# Reshaping a minibinder against an MmcQ/YjbR family DNA-binding protein

The surface this binder covers lies mainly along the last helix of its target, an MmcQ/YjbR family DNA-binding protein. Alanines and leucines form a largely nonpolar strip there, bordered by a loop from earlier in the chain.

Target sequence: MTNTDDVERIALSFPETVHEDTGFRVRQKGFCWYYAEKVPGQKGRTLHDDVLAIRVANEDEKQALIAADPTKFFTDDHYRGFPAILVRLPALDTVELAELIEDAWRIQAPKTLVKAFDLARTLS

Starting binder, with 79 residues and three helices: DDEDEDEEDDMAEILALVLEILGQQLVQKVEQGENEEQIEAILQIYLKLRKALKEHGGKSETEIEKILEELIEEVEEQE

Structure prediction before any mutation:
């Protein structure tokens, strides 16, 4: 089971990542953020800190994740056509969460930063 | 996009970023009381890379890449 403490520890372990508002950004590009649900009949959105939106490569990857385990992964109309997956944090372990967050950071981070991260990991 | 710009100059930028990342890792490891031998090994790599960066104005990108390759081989031999 994972929670907001796990998300913060993992996301902030990547270089040049900051926590702003309800999400995490690398050089001003968001790569994961807590889900804000549009509830019919309500003005505004309801924040769910047990559901994390995570950037993925494309819509095909999103659909593959949902097909593989819909108890972990889902989407809604707000995210139709947008390359992010909604993840139920209580259904994940920390290894799986870390892999998903790293992949999202790699998508959004500049290539030079990703190369430096990989080199630093090799050298350390 | 920024990926297509200054490909030859990217190595100096990458080196500076590596130094920032290693420096932050060193502080974190000292604060967490991690293995002193590992901390010393990373510190030696950091100092060699910092020296290489300071001398960059007199060296080609190729020479800096060679220094990085030699350091990577040194680290991998310790596995």

Every structure and outcome described here is computed, and none comes from a binding experiment.

At the start, the binder's first helix lays Ile14, Leu17, Val18 and Ile21 along the target from Thr112 to Ala120. Its second and third helices meet the target's tip, around Leu123. Each round mutates the best design so far.

## Round 1: I45L, L71Y, E76L

With I45L, L71Y and E76L, the modelled interface deteriorates sharply. Binder Ile45, in helix 2, originally rests against target Leu123, while Leu71 and Glu76 in helix 3 only graze the target. The variant has no reliable bound arrangement, so its contacts cannot reveal the cause. The starting design stays.

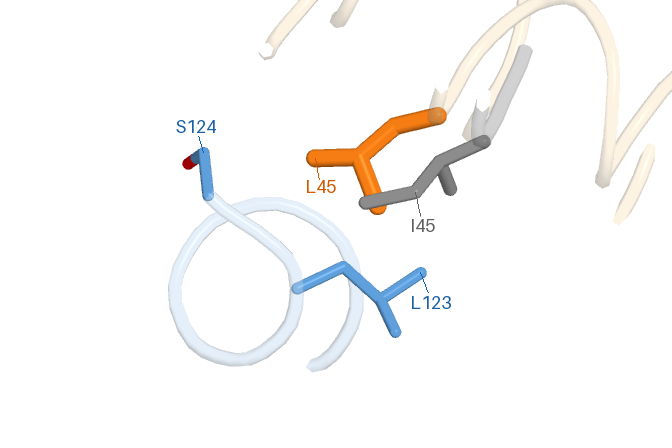
I45L beside target Leu123 and Ser124, with the old side chain gray, the new one orange and target residues blue. Here and below, any dashes link polar atoms that lie close in one sampled model; the text goes by what most predictions agree on, which may be fewer bonds.

## Round 2: V18A, Q38K, E79Q

V18A, Q38K and E79Q improve the modelled interface. Binder Ala18 keeps valine's contacts with target Ala116 and Leu119 but gives up Ala120. Meanwhile, binder Ile21, Leu22 and Leu68 gain contacts with target Phe117, Ser124 and Leu119, respectively.

The smaller side chain may let its neighbours settle closer. Binder positions 38 and 79 make no lasting contact before or after, although their added net positive charge could also matter. All three mutations are carried forward.

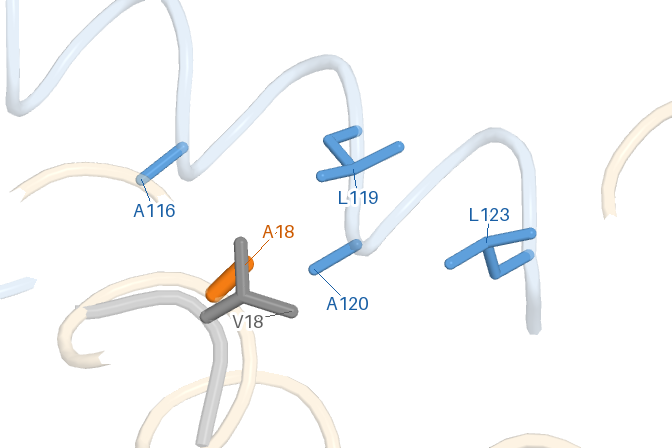
V18A among target Ala116, Leu119, Ala120 and Leu123.

## Round 3: L17Y, L22V, I42A

The modelled interface deteriorates greatly under L17Y, L22V and I42A. Binder Tyr17 keeps target Ala116 but trades Thr112 and Leu113 for Pro15. Binder Val22 and Ala42 both lose target Ser124 and touch only Leu123.

The binder shifts, and its Asp10 and Glu13 leave target Thr112. A new salt bridge from binder Asp10 to target Arg27 does not make up the loss. Tyrosine may be too bulky for leucine's place, though the shortened side chains could contribute.

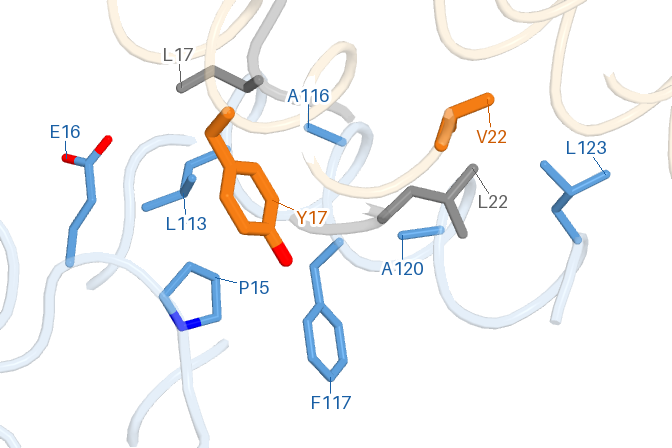
L17Y and L22V with target residues including Pro15, Leu113, Ala116 and Leu123.

## Round 4: M11V, I14S

Pairing M11V with I14S makes the modelled interface deteriorate severely. Binder Met11 has no stable contact to lose, whereas Ile14 lies against target Thr112, Lys115 and Ala116. The variant cannot be placed with confidence, plausibly because small, polar serine leaves that patch uncovered.

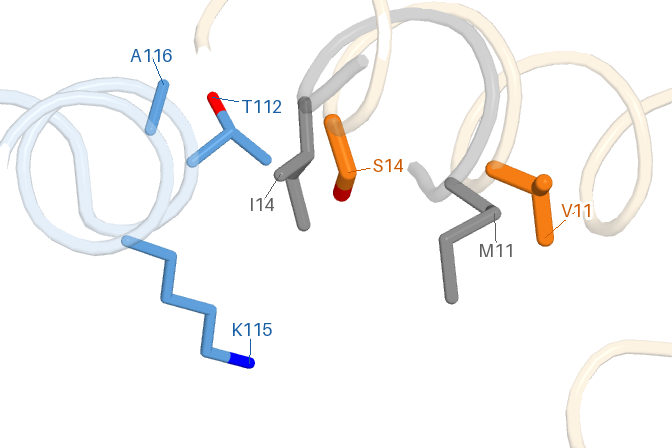
I14S and M11V, overlaid on the earlier pose, near target Thr112, Lys115 and Ala116.

## Round 5: I14D, L17V, A18L

I14D, L17V and A18L bring a large deterioration of the modelled interface. All three original side chains touch target Ala116, and no dependable pose emerges without them. Aspartate is costly to bury, valine shortens a nonpolar contact, and leucine needs more room than alanine. Any of these could be responsible.

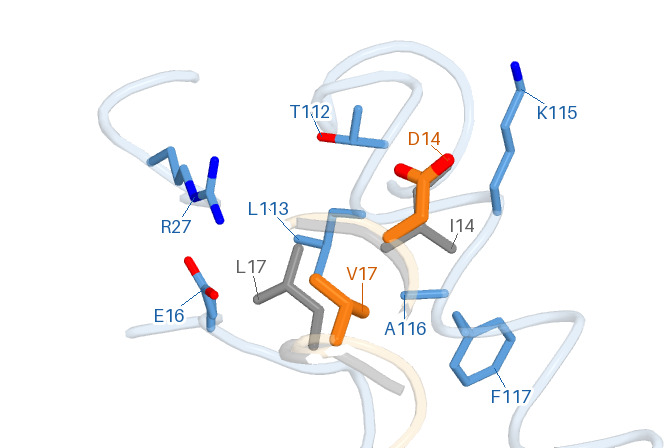
I14D and L17V on the earlier pose, with target residues including Thr112, Leu113, Lys115 and Ala116.

## Round 6: I14Q, L71M

After I14Q and L71M, the modelled interface deteriorates markedly, and the binder's placement becomes uncertain. Binder Leu71 only brushes target Leu123, so suspicion falls on position 14. Glutamine is long enough to reach the target, but its polar amide is probably a poor substitute for isoleucine's branched hydrocarbon.

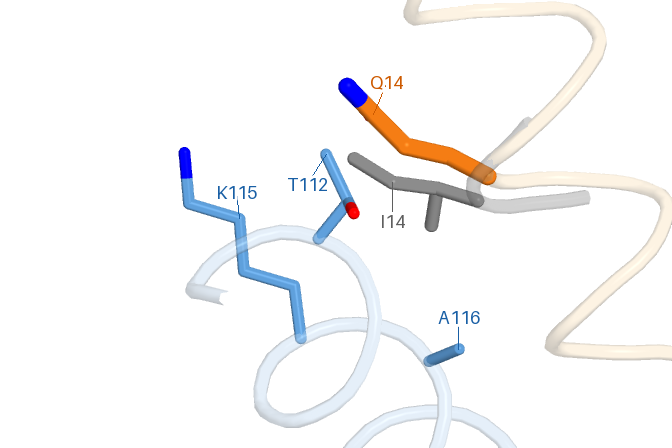
I14Q superimposed on the earlier pose, facing target Thr112, Lys115 and Ala116.

## Round 7: L49W, V75E

The modelled interface deteriorates steeply with L49W and V75E. Both original residues press on target Leu123, from binder helices 2 and 3. Trp49 keeps that contact, Glu75 loses it, and binder Glu13 loses its hydrogen bond to target Thr112. A charge beside a leucine may be unfavorable, or tryptophan may crowd the helical bundle.

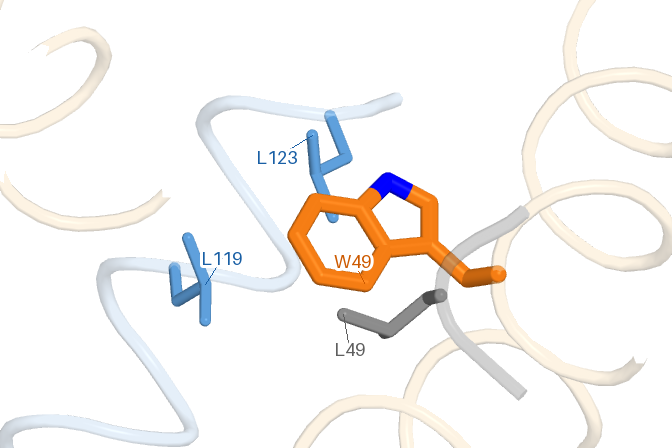
L49W next to target Leu119 and Leu123.

## Round 8: E13M, I42S

With E13M and I42S, the modelled interface improves. Binder Met13 still leans on target Thr112, without glutamate's hydrogen bond, and binder Ser42 gives up isoleucine's contact with target Ser124.

These lost contacts do not explain the gain. Methionine may be easier to shield from water than glutamate, and serine may suit an exposed position, but neither is tested alone. Both join the round 2 mutations in the best design so far.

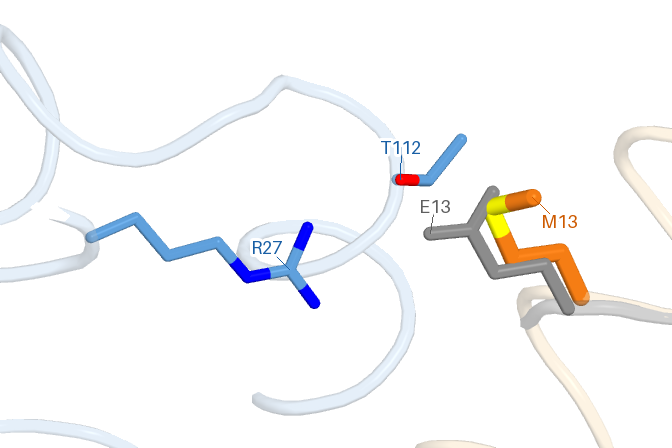
E13M near target Arg27 and Thr112.

## Round 9: L17E, I21V, L68M

L17E, I21V and L68M cause the modelled interface to deteriorate heavily, leaving no trustworthy pose. Beforehand, binder Leu17 covers target Thr112, Leu113 and Ala116, and binder Leu68 meets target Leu119. Binder Ile21 spans the target's loop and helix, touching Pro15, Ala116, Phe117 and Ala120. Adding a charge and trimming a side chain within this nonpolar cluster are both plausible causes.

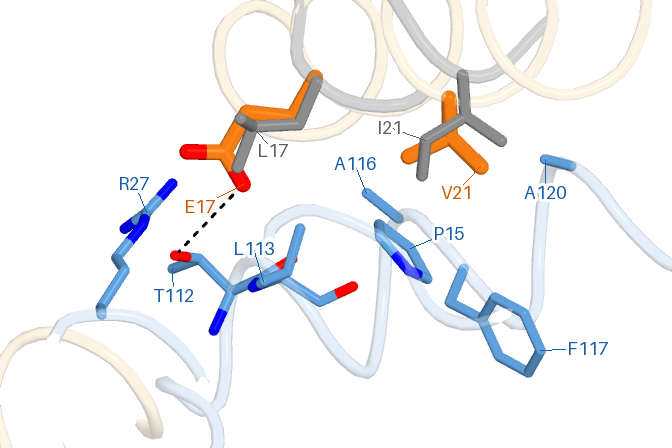
L17E and I21V with target residues including Pro15, Leu113, Ala116 and Phe117.

## Round 10: A18P, Q25P, L49N

A severe deterioration of the modelled interface follows A18P, Q25P and L49N, and the bound position is unresolved. Proline lacks the backbone hydrogen that a helix uses for bonding, so two of them probably distort helix 1, where Ala18 faces target Ala116 and Leu119. Asparagine also replaces a nonpolar partner of target Leu123.

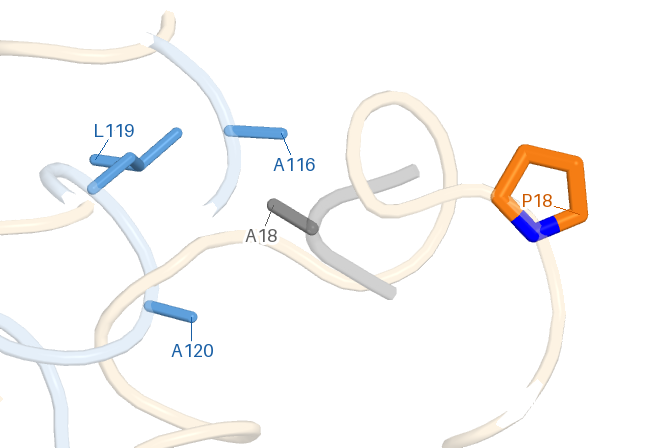
A18P placed on the earlier pose, opposite target Ala116, Leu119 and Ala120.

## Round 11: Q25G, V75Q

Q25G and V75Q leave the modelled interface about the same. Binder Gln75 retains valine's contact with target Leu123 and adds a hydrogen bond to the backbone of Ser124. Binder position 25 loses a faint touch on that serine, and binder Leu17 slips off target Thr112. Gains and losses may cancel, and neither mutation is kept.

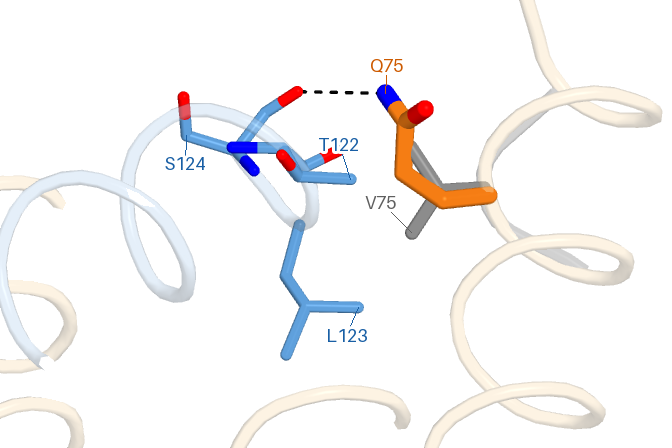
V75Q alongside target Thr122, Leu123 and Ser124.

## Round 12: M13R, I14S

When M13R accompanies I14S, the modelled interface deteriorates drastically. Two nonpolar neighbours of target Thr112 become polar, and no convincing complex results. The resemblance to round 4 points toward serine, though arginine may add its own penalty.

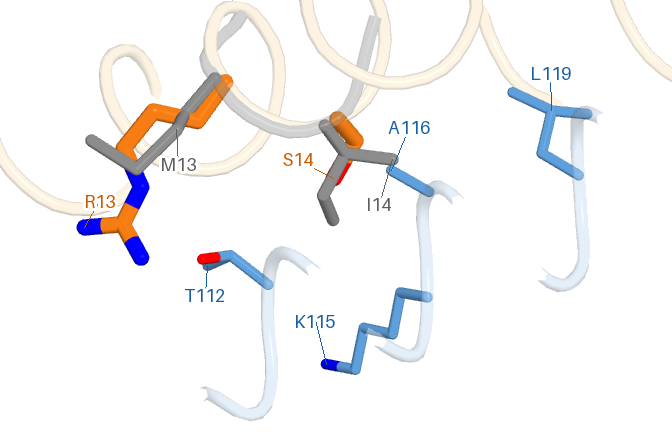
I14S and M13R on the earlier pose, by target Thr112, Lys115, Ala116 and Leu119.

## Round 13: I14F, I45F, I72S

The modelled interface deteriorates greatly with I14F, I45F and I72S, and the binder has no well-defined placement. Aromatic rings replace isoleucines facing target Ala116 and Leu123, while serine replaces the one against target Thr122. Shape may matter as well as hydrophobicity, but the three effects cannot be separated.

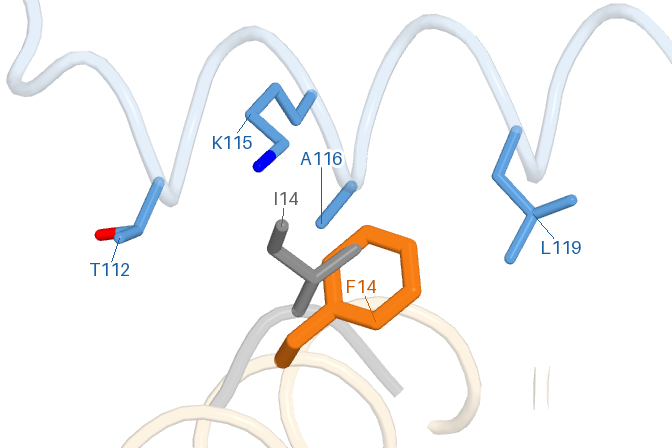
I14F with target Thr112, Lys115, Ala116 and Leu119.

## Round 14: A18M, V75F

Combining A18M and V75F makes the modelled interface deteriorate sharply. Binder Met18 still touches target Ala116 and Leu119, and binder Phe75 extends beyond target Leu123 to Thr122 and Ser124. However, binder Leu49 and Leu68 lose their hold on target Leu123 and Leu119. The larger side chains may prop the surfaces apart.

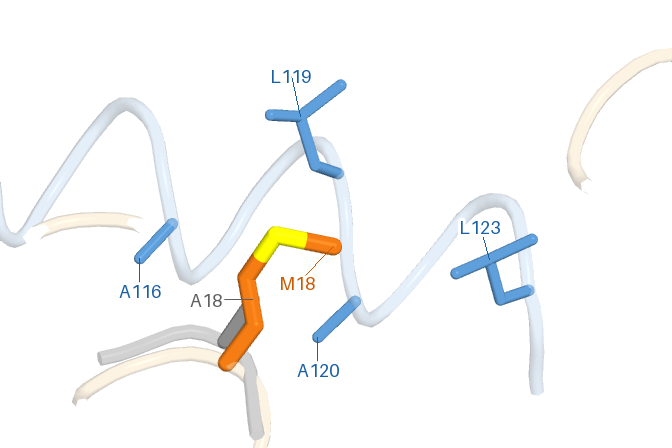
A18M amid target Ala116, Leu119, Ala120 and Leu123.

## Round 15: E3H, Q79K

The modelled interface is essentially unchanged by E3H and Q79K. Both sit in the binder's terminal loops. Position 3 still has no persistent contact and position 79 still skims target Ser124, which probably explains their small influence. Neither mutation is retained.

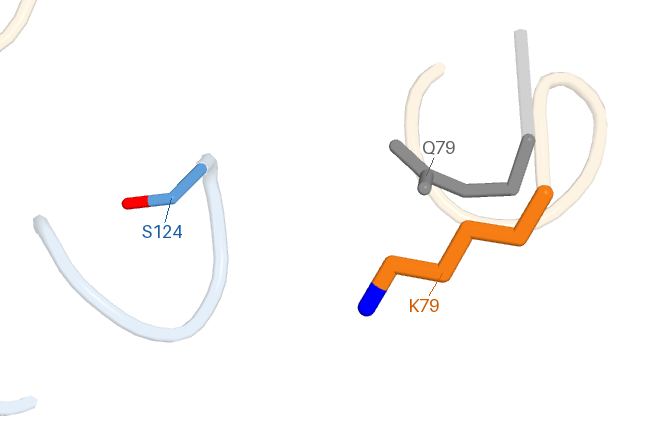
Q79K near target Ser124.

## Round 16: I14S, I21L, E69D

With I14S, I21L and E69D, the modelled interface deteriorates severely, and no pose is credible. Binder Glu69 has no regular target partner, but Ile14 and Ile21 flank target Ala116. Serine is again a suspect, so the effect of leucine's different branching remains unknown.

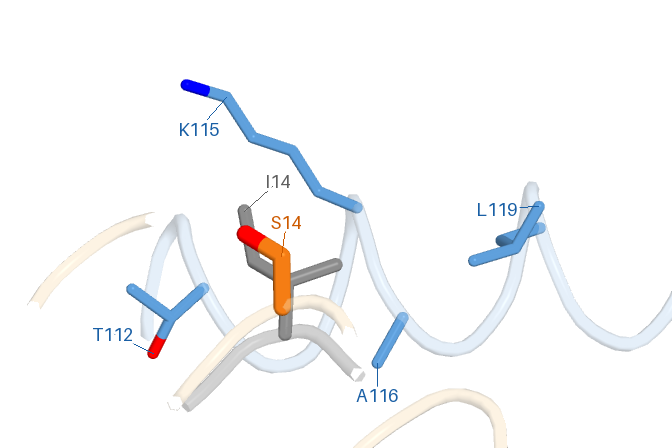
I14S mapped onto the earlier pose beside target Thr112, Lys115, Ala116 and Leu119.

## The resulting design

The best design overall comes from round 8 and carries E13M, V18A, Q38K, I42S and E79Q. Its modelled interface is confidently predicted and greatly improved over the start.

Final sequence: DDEDEDEEDDMAMILALALEILGQQLVQKVEQGENEEKIEASLQIYLKLRKALKEHGGKSETEIEKILEELIEEVEEQQ

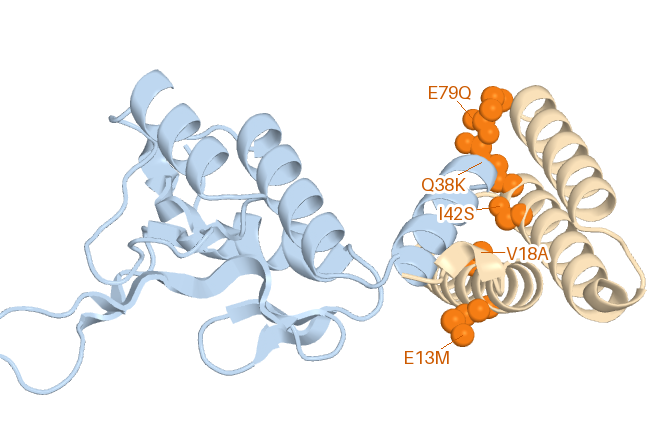
The whole final complex, with the target pale blue, the binder pale orange and the mutated side chains as orange spheres.

## What this target wants from a binder

The predictions favor a closely fitted nonpolar helix face around target Ala116. Binder Ile14, Leu17 and Ile21 supply medium-sized aliphatic side chains, with a small alanine at 18 and Met13 and Leu22 at either end. Every variant that replaces Ile14 loses its reliable pose, although each carries other mutations too.

At the target's tip, they favor aliphatic support from the other helices: binder Ile45, Leu49 and Val75 around target Leu123, binder Leu68 on target Leu119, and binder Ile72 on target Thr122. Binder position 42 can be small and polar, 75 appears to tolerate glutamine, and the chain ends seem permissive.

The combined results argue against polar or charged residues at binder positions 14 and 17, bulk at 18, aromatic replacements for the aliphatic contacts, and prolines within helix 1.